# Fitting a nanobody to a charged helix and loop on excisionase

The site on this excisionase from Alphaproteobacteria poses a problem of mixed chemistry. A helix presents aspartates and an arginine among leucines and a tyrosine, while a nearby loop offers lysine, proline and histidine. A binder has to cover the nonpolar surfaces without stranding the charges between them. All the structures and outcomes here are computed rather than measured, so real binding may differ.

Target sequence: MPSRLIDIRDLSEQLKVPEKTIRNKLSDGKWPLHPIRIGRCLRWRQSDVDAYIEDLVETSRRLAAGIDEAFR

Starting nanobody: QVQLQESGGGLVQPGGSLRLSCAASGRTTGNLAMGWFRQAPGKGREFVASINWGGDDTDYTDSVKGRFTISRDNAKNTMYLQMNNLKPEDTATYYCARSVLPYGTRNPLLYPHWGQGTQVTVSS

This is the structural model for those sequences.
């Protein structure tokens, strides 16, 4: 099933990150979600965004477990 | 999601060379860093090297600097570790990993995806 494309406004709303921050990090090479360039527009596949969020959730869980271990 | 498969391990004499490969398949999109870790029997998992998505920002643990070179070919979704002048202390299972960050990190907790490992044995 083809994934839907979203723009930077949608990405900003879903991740709760300001568009300016996303643009700055893209400029610095520090934004983790590589955009698809269609003409003059930046786009992202919704499925890539969803998968990245899942990775962040898992990473946060692992970090919390590691922090708990260090406090023992 | 993403699957990582290491290859290129084997038995080699001290001073020898090996080139490890890590092929990524499945969901490989994203400007995410990758790295190599290793684990010797009875030891913890140790950072070896990392590389950002662009390939121009690399980091190495001190014991491998000057001997190991990390690289990647994003068109092939493959990362490499060229290991030269191998020593018995390099004997370990080598794991490739894919970070949640666009830049490398030595913290294994920031790598949600791991391969199954490839054995490197350096002995006479």
């Amino acid at each position: 099933m083809p994934s839907r494309l979203i723009d930077i406004r949608d990405l900003s709303e879903q991740l709760k990150v300001p568009e300016k921050t996303i643009r700055n990090k893209l400029s610095d090479g520090k934004w983790p979600l590589h955009p698809i360039r269609i003409g003059r527009c930046l786009r992202w596949r919704q499925s890539d965004v969803d998968a990245y969020i899942e990775d962040l959730v898992e990473t946060s869980r692992r970090l919390a477990a590691g922090i708990d271990e260090a406090f023992r | 999601q993403v699957q990582l498969q290491e290859s290129g391990g084997g038995l080699v004499q001290p001073g020898g060379s090996l080139r490890l490969s890590c092929a990524a398949s499945g969901r490989t999109t994203g400007n995410l860093a990758m790295g190599w870790f290793r684990q010797a029997p009875g030891k913890g998992r140790e950072f070896v090297a990392s590389i950002n998505w662009g390939g121009d920002d690399t980091d190495y643990t001190d014991s491998v600097k000057g001997r190991f070179t990390i690289s990647r070919d994003n068109a092939k979704n493959t990362m490499y570790l060229q290991m030269n002048n191998l020593k018995p202390e390099d004997t370990a299972t080598y794991y490739c990993a894919r970070s949640v960050l666009p830049y490398g990190t030595r913290n294994p907790l920031l790598y949600p995806h791991w391969g199954q490992g490839t054995q490197v044995t350096v002995s006479s």

Numbering is sequential along each chain, with no antibody scheme applied. In the starting model, the binder's CDR1 reaches target P32, H34 and D48, CDR2 meets H34, and CDR3 runs along the helix from Y52 to L63 while also touching K30. Each round mutates the best design so far, which I call the reference.

## Round 1: P to V at position 102

The binder with P to V at position 102 is predicted to outbind the reference, here the starting design. This CDR3 proline rests against target K30, whereas valine reaches both K30 and P32. Elsewhere, binder N31 gains a hydrogen bond to the backbone of target W31, binder L32 meets target Y52, and binder R27 lies closer against target D48.

A small branched hydrocarbon plausibly suits the lysine's aliphatic stem and the proline ring. Valine is carried forward.

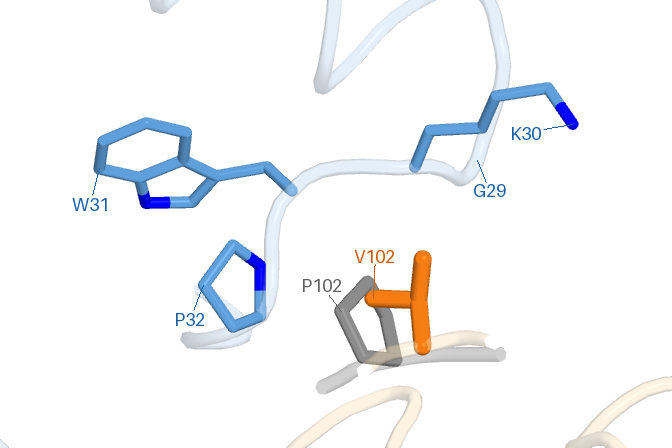
P to V at binder position 102 beside target G29, K30, W31 and P32, with the old side chain gray, the new one orange and target residues blue. Dashes in these pictures mark polar contacts in a single prediction; the text counts only contacts that most of the models share.

## Round 2: P to I at position 112

Against the reference, P to I at position 112 is predicted to give a poorer binder. Proline, late in CDR3, sits against target D55. Isoleucine keeps that contact and adds E58, but binder H113 loses its hydrogen bond to D55, and binder R27 loses packing against target S47 and D48.

Extra hydrocarbon offers little to carboxylates, and the proline may help hold its neighbor in place. Proline stays.

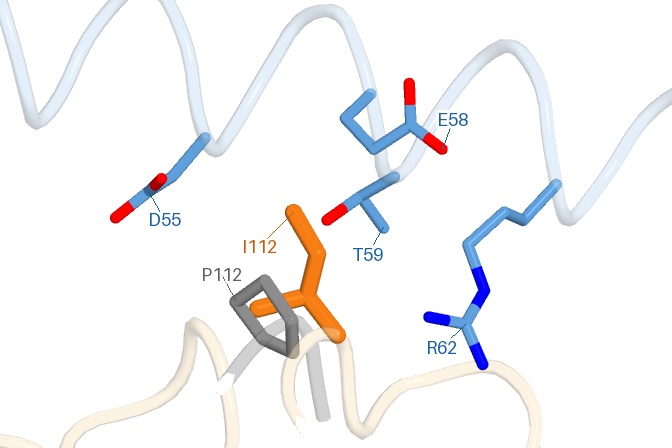
P to I at binder position 112, with target D55, E58, T59 and R62.

## Round 3: L to P at position 109

In the model, L to P at position 109 appears to be neutral for binding. Both residues lie against target R62 and L63, and binder P112 picks up a contact with target T59. This part of CDR3 apparently manages without leucine's full length. With no advantage from the mutation, the reference keeps leucine.

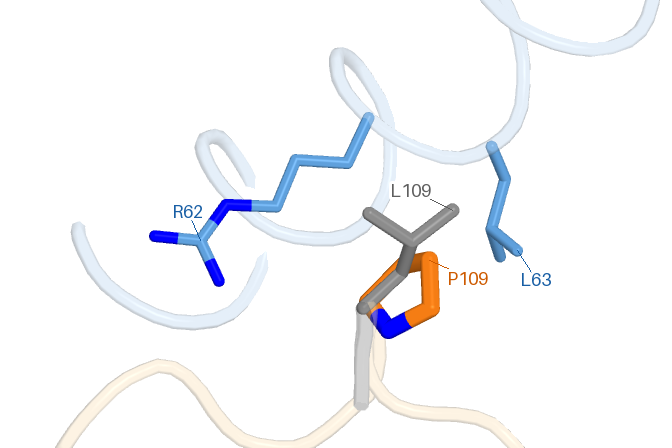
L to P at binder position 109, with target R62 and L63.

## Round 4: R to E at position 27 and V to Y at position 100

The binder with R to E at position 27 and V to Y at position 100 is predicted to underperform the reference by a wide margin. The model cannot place it reliably, so there are no new contacts to read.

In the reference, R27 of CDR1 forms a salt bridge with target D48, hydrogen bonds to S47 and lies against A51, although it is also near the like charge of R45. V100 of CDR3 nestles among target D55, L56 and T59, with a backbone hydrogen bond to Y52. Glutamate could repel D48 and tyrosine could crowd the helix, but this round cannot separate the two. Neither is kept.

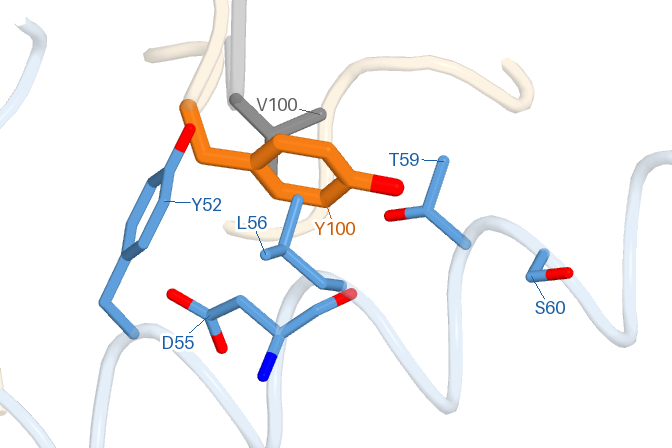
V to Y at binder position 100, with the variant laid onto the earlier design's pose beside target Y52, D55, L56, T59 and S60.

## Round 5: L to F at position 32

Against the reference, L to F at position 32 is predicted to make a better binder. This CDR1 residue touches target P32 and Y52 both before and after. Binder N31 now also lies against target P32, binder V100 trades its backbone hydrogen bond to Y52 for packing, and binder R27 loses some contact with target D48.

Aromatic rings pair well with proline and tyrosine, so phenylalanine probably fills the same space more completely. It joins the reference.

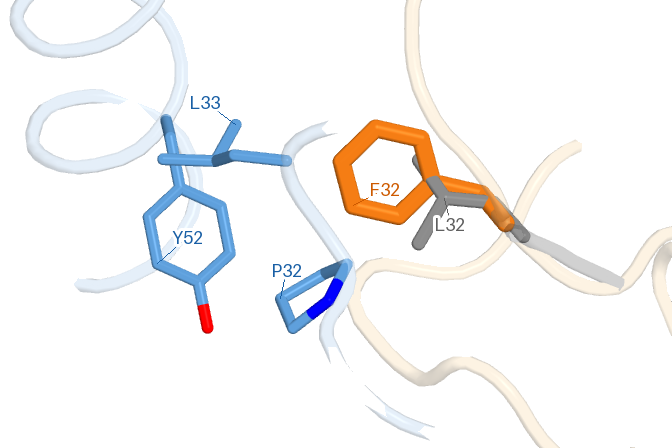
L to F at binder position 32, with target P32, L33 and Y52.

## Round 6: L to V at position 109

Going by the prediction, L to V at position 109 leaves binding about where it was. Valine retains leucine's contacts with target R62 and L63, and binder P112 again reaches target T59. Together with the proline result, this suggests that several modest nonpolar side chains can serve here. Leucine remains.

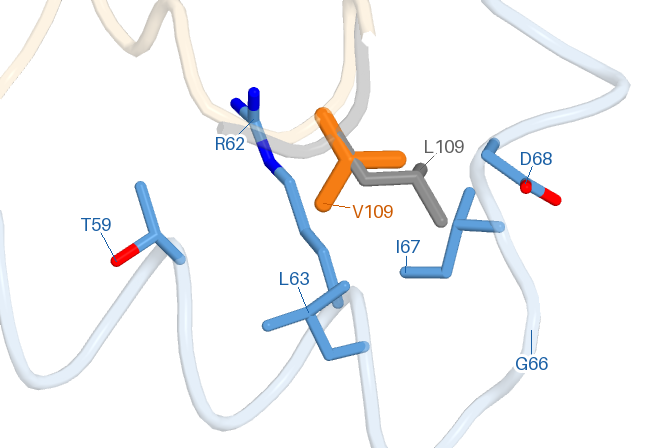
L to V at binder position 109, with target T59, R62, L63 and the nearby G66, I67 and D68.

## Round 7: P to V at position 112

The binder with P to V at position 112 is expected to underperform the reference. Valine preserves the contact with target D55 and adds a backbone hydrogen bond to R62, while binder L110 gains target T59.

Those gains do not explain the decline. Since isoleucine also fares worse, my inference is that proline's constraint on the backbone matters more than added contacts. The mutation is dropped.

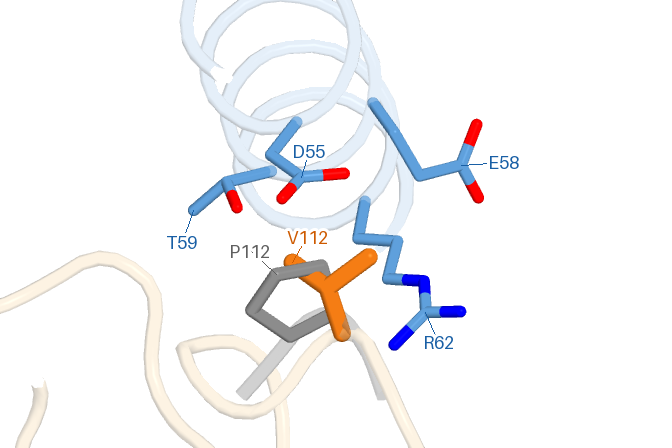
P to V at binder position 112, with target D55, E58, T59 and R62.

## Round 8: W to Y at position 53

Relative to the reference, W to Y at position 53 is predicted to yield a better binder. This CDR2 tryptophan touches target H34 in the starting model but has no consistent partner by now. Tyrosine settles against H34, and binder R27 regains its packing with target D48.

A less bulky side chain may be easier to accommodate here, though the histidine contact is not necessarily the cause. Tyrosine is carried forward.

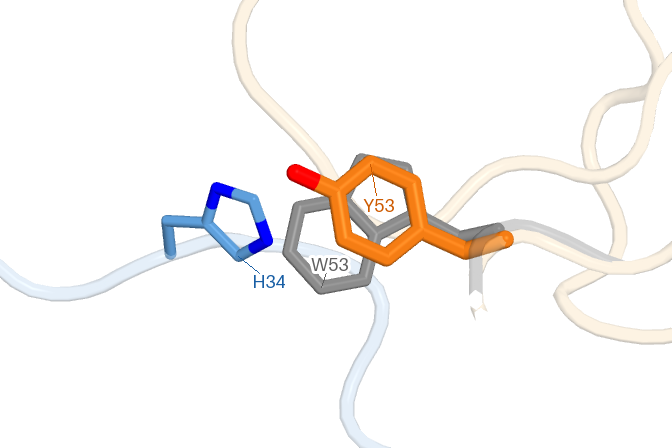
W to Y at binder position 53, with target H34.

## Round 9: Y to E at position 103 and L to Y at position 110

In the calculation, Y to E at position 103 together with L to Y at position 110 appears to boost binding. Both are in CDR3. Y103 makes no lasting target contact, while glutamate forms a salt bridge with target K30. L110 touches target L63, while tyrosine spans both T59 and L63.

One mutation complements a charge and the other covers more of the helix, but neither is tested alone, so the credit belongs to the pair. Both enter the reference.

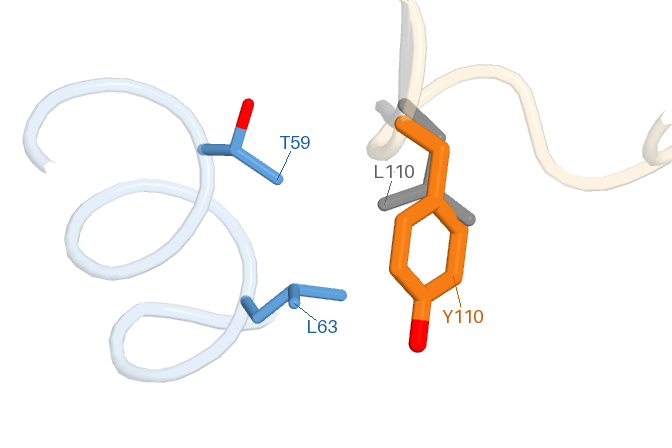
L to Y at binder position 110, with target T59 and L63.

## Round 10: V to A at position 102

The binder with V to A at position 102 is predicted to fall short of the reference. Alanine still touches target K30 but no longer reaches P32, and binder Y53 comes away from target H34. A hydrogen bond from binder T29 to target D48 and packing between binder E103 and target K30 appear, without making up the difference.

A lone methyl group seems too short to span this spot. Valine stays.

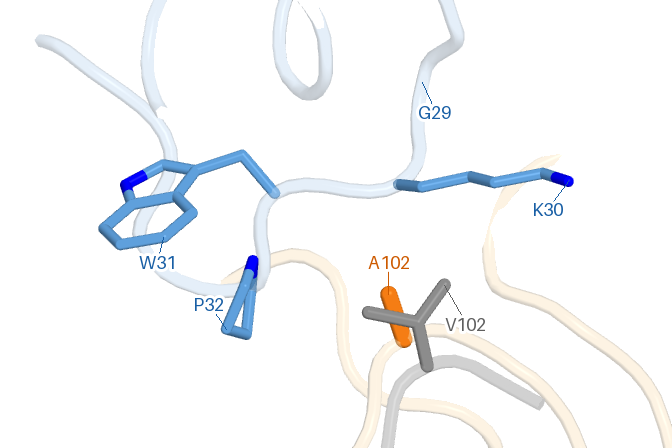
V to A at binder position 102, with target G29, K30, W31 and P32.

## Round 11: Y to K at position 53

Against the reference, Y to K at position 53 is predicted to leave binding essentially unchanged. Lysine gives up tyrosine's contact with target H34 and finds no regular partner of its own.

That argues against the ring contact being important. The gain in round 8 may owe more to removing tryptophan than to adding tyrosine. The reference keeps tyrosine.

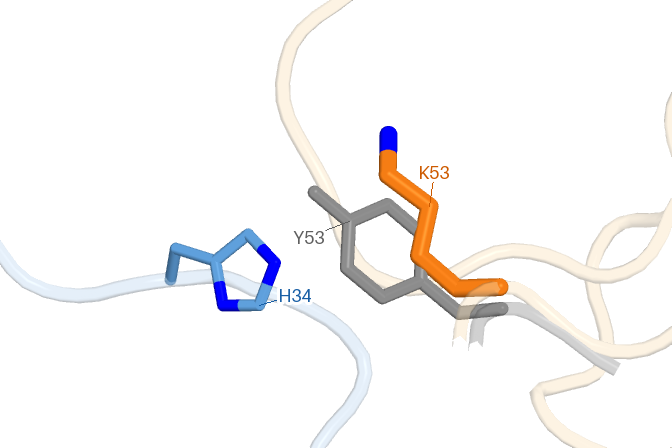
Y to K at binder position 53, with target H34.

## Round 12: V to Y at position 102

By the model's account, V to Y at position 102 appears to compromise binding severely. Tyrosine lies against target G29 and K30 and hydrogen bonds to the G29 backbone, but it loses P32. Binder R27 loses a hydrogen bond to target S47 and binder Y53 leaves target H34, although binder T29 gains a hydrogen bond to target D48.

The ring is probably too large to sit where valine does. Proline, alanine and tyrosine all miss target P32, and all fare worse than valine, which is retained.

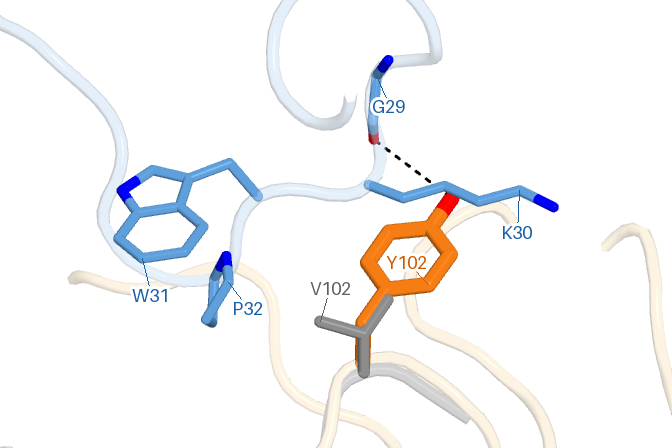
V to Y at binder position 102, with target G29, K30, W31 and P32.

## Round 13: V to W at position 100

The binder with V to W at position 100 is predicted to underperform the reference. Tryptophan touches the same target residues as valine, namely Y52, D55, L56 and T59, and adds a hydrogen bond to T59.

The contacts alone do not account for the loss. Crowding against the helix is a reasonable guess, and it would fit the earlier double mutant carrying tyrosine here. Valine is kept.

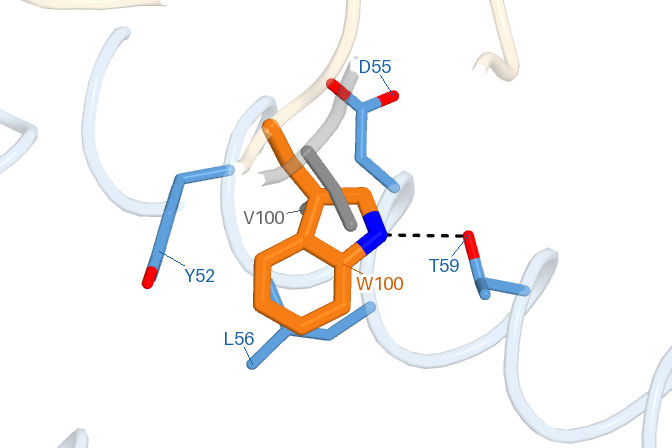
V to W at binder position 100, with target Y52, D55, L56 and T59.

## Round 14: P to Y at position 112

Against the reference, P to Y at position 112 is predicted to produce a much poorer binder. Tyrosine extends beyond target D55 to E58 and R62, but other CDR3 contacts disappear: binder V100 loses target Y52, L109 loses R62, and Y110 loses T59.

The likely reading is that giving up proline disturbs the loop and the added bulk makes matters worse. Proline stays.

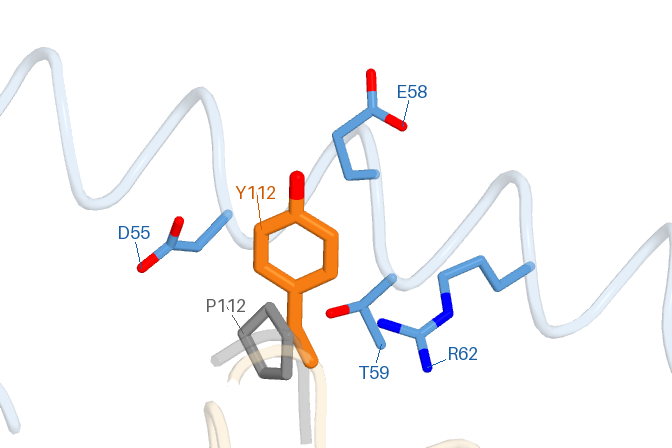
P to Y at binder position 112, with target D55, E58, T59 and R62.

## Round 15: T to S at position 29

Computationally, T to S at position 29 appears to be neutral for binding. Either side chain at this CDR1 position only grazes target H34 and D48. Serine keeps the hydroxyl, and the missing methyl group presumably has little to do here. Threonine remains in the reference.

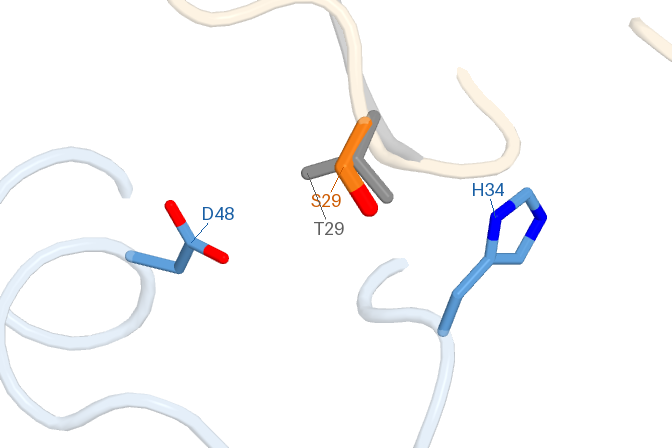
T to S at binder position 29, with target H34 and D48.

## Round 16: F to V at position 32

The binder with F to V at position 32 is predicted to trail the reference badly. Phenylalanine rests against target P32 and Y52, whereas valine just brushes P32 and misses Y52. The salt bridge from binder R98 to target D55 also disappears.

The predictions improve from valine through leucine to phenylalanine, which suggests that this space needs filling. Phenylalanine is retained.

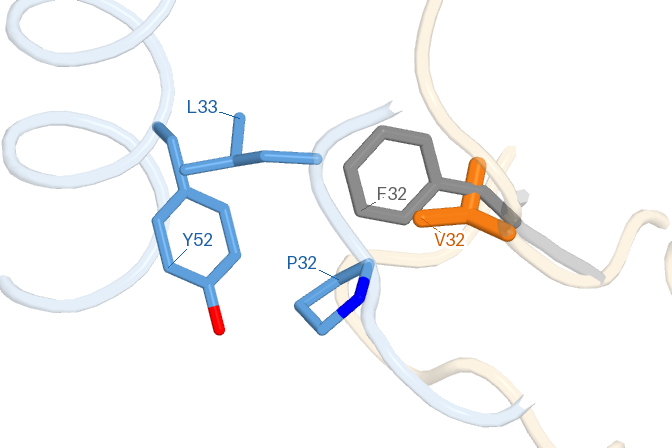
F to V at binder position 32, with target P32, L33 and Y52.

## Round 17: N to R at position 107

Against the reference, N to R at position 107 is predicted to leave a far weaker binder. This CDR3 asparagine makes only glancing contact with target L63, and arginine makes no stable contact. The nanobody docks differently, with its L101 taking up target P32, L33 and Y52. Binder F32 loses P32 and Y52, and binder R27 loses a hydrogen bond to target S47.

Local contacts do not explain the move, though asparagine may help shape CDR3. The mutation is dropped.

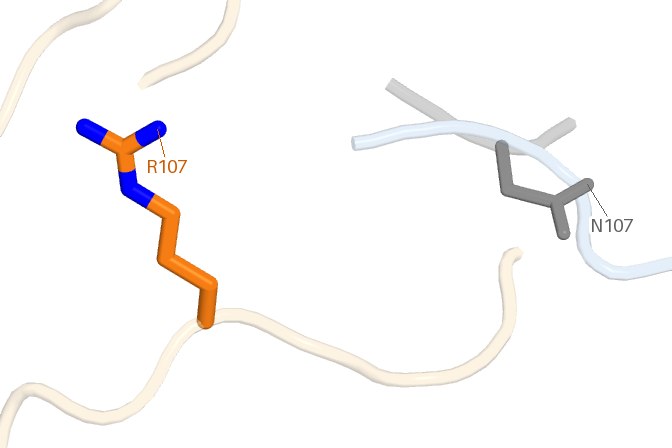
N to R at binder position 107, with the old binder laid onto the new pose and no target residue close enough to draw.

## The resulting design

The best design overall is the one from round 9. It carries L to F at position 32, W to Y at position 53, P to V at position 102, Y to E at position 103 and L to Y at position 110. It is predicted to bind far better than the starting nanobody, with a confidently modelled interface.

Final nanobody: QVQLQESGGGLVQPGGSLRLSCAASGRTTGNFAMGWFRQAPGKGREFVASINYGGDDTDYTDSVKGRFTISRDNAKNTMYLQMNNLKPEDTATYYCARSVLVEGTRNPLYYPHWGQGTQVTVSS

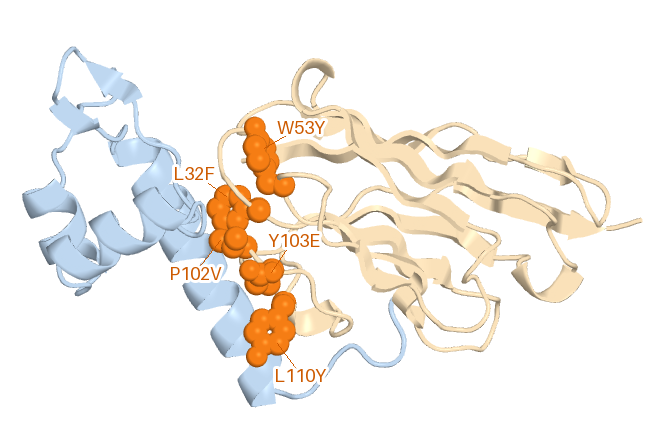
The whole final complex, with the target pale blue, the binder pale orange and side chains that differ from the start as orange spheres.

## What this target wants from a binder

The predictions favor nonpolar side chains of closely matched size around target P32 and Y52. That means an aromatic ring at binder position 32, with compact valines at 102 against the target's loop and at 100 against its helix. They also favor proline at 112, probably for the shape it gives CDR3.

Around this core, the favored design complements the target's charges: binder R27 pairs with D48, R98 and H113 with D55, and E103 with K30. Binder Y110 covers target T59 and L63, while N31 and Y111 make backbone hydrogen bonds to target P32 and R62. These interactions have less direct support, because none of these residues is mutated on its own.

There appears to be latitude for tyrosine or lysine at binder position 53, small nonpolar residues at 109, and serine or threonine at 29. The predictions argue against large aromatics at 100 or 102, shrinking 32 or 102, replacing the proline at 112, and arginine at 107. They also disfavor glutamate at 27 combined with tyrosine at 100. On this site, they reward a side chain that fits and preserves its neighbors' contacts over one that simply touches more of the target.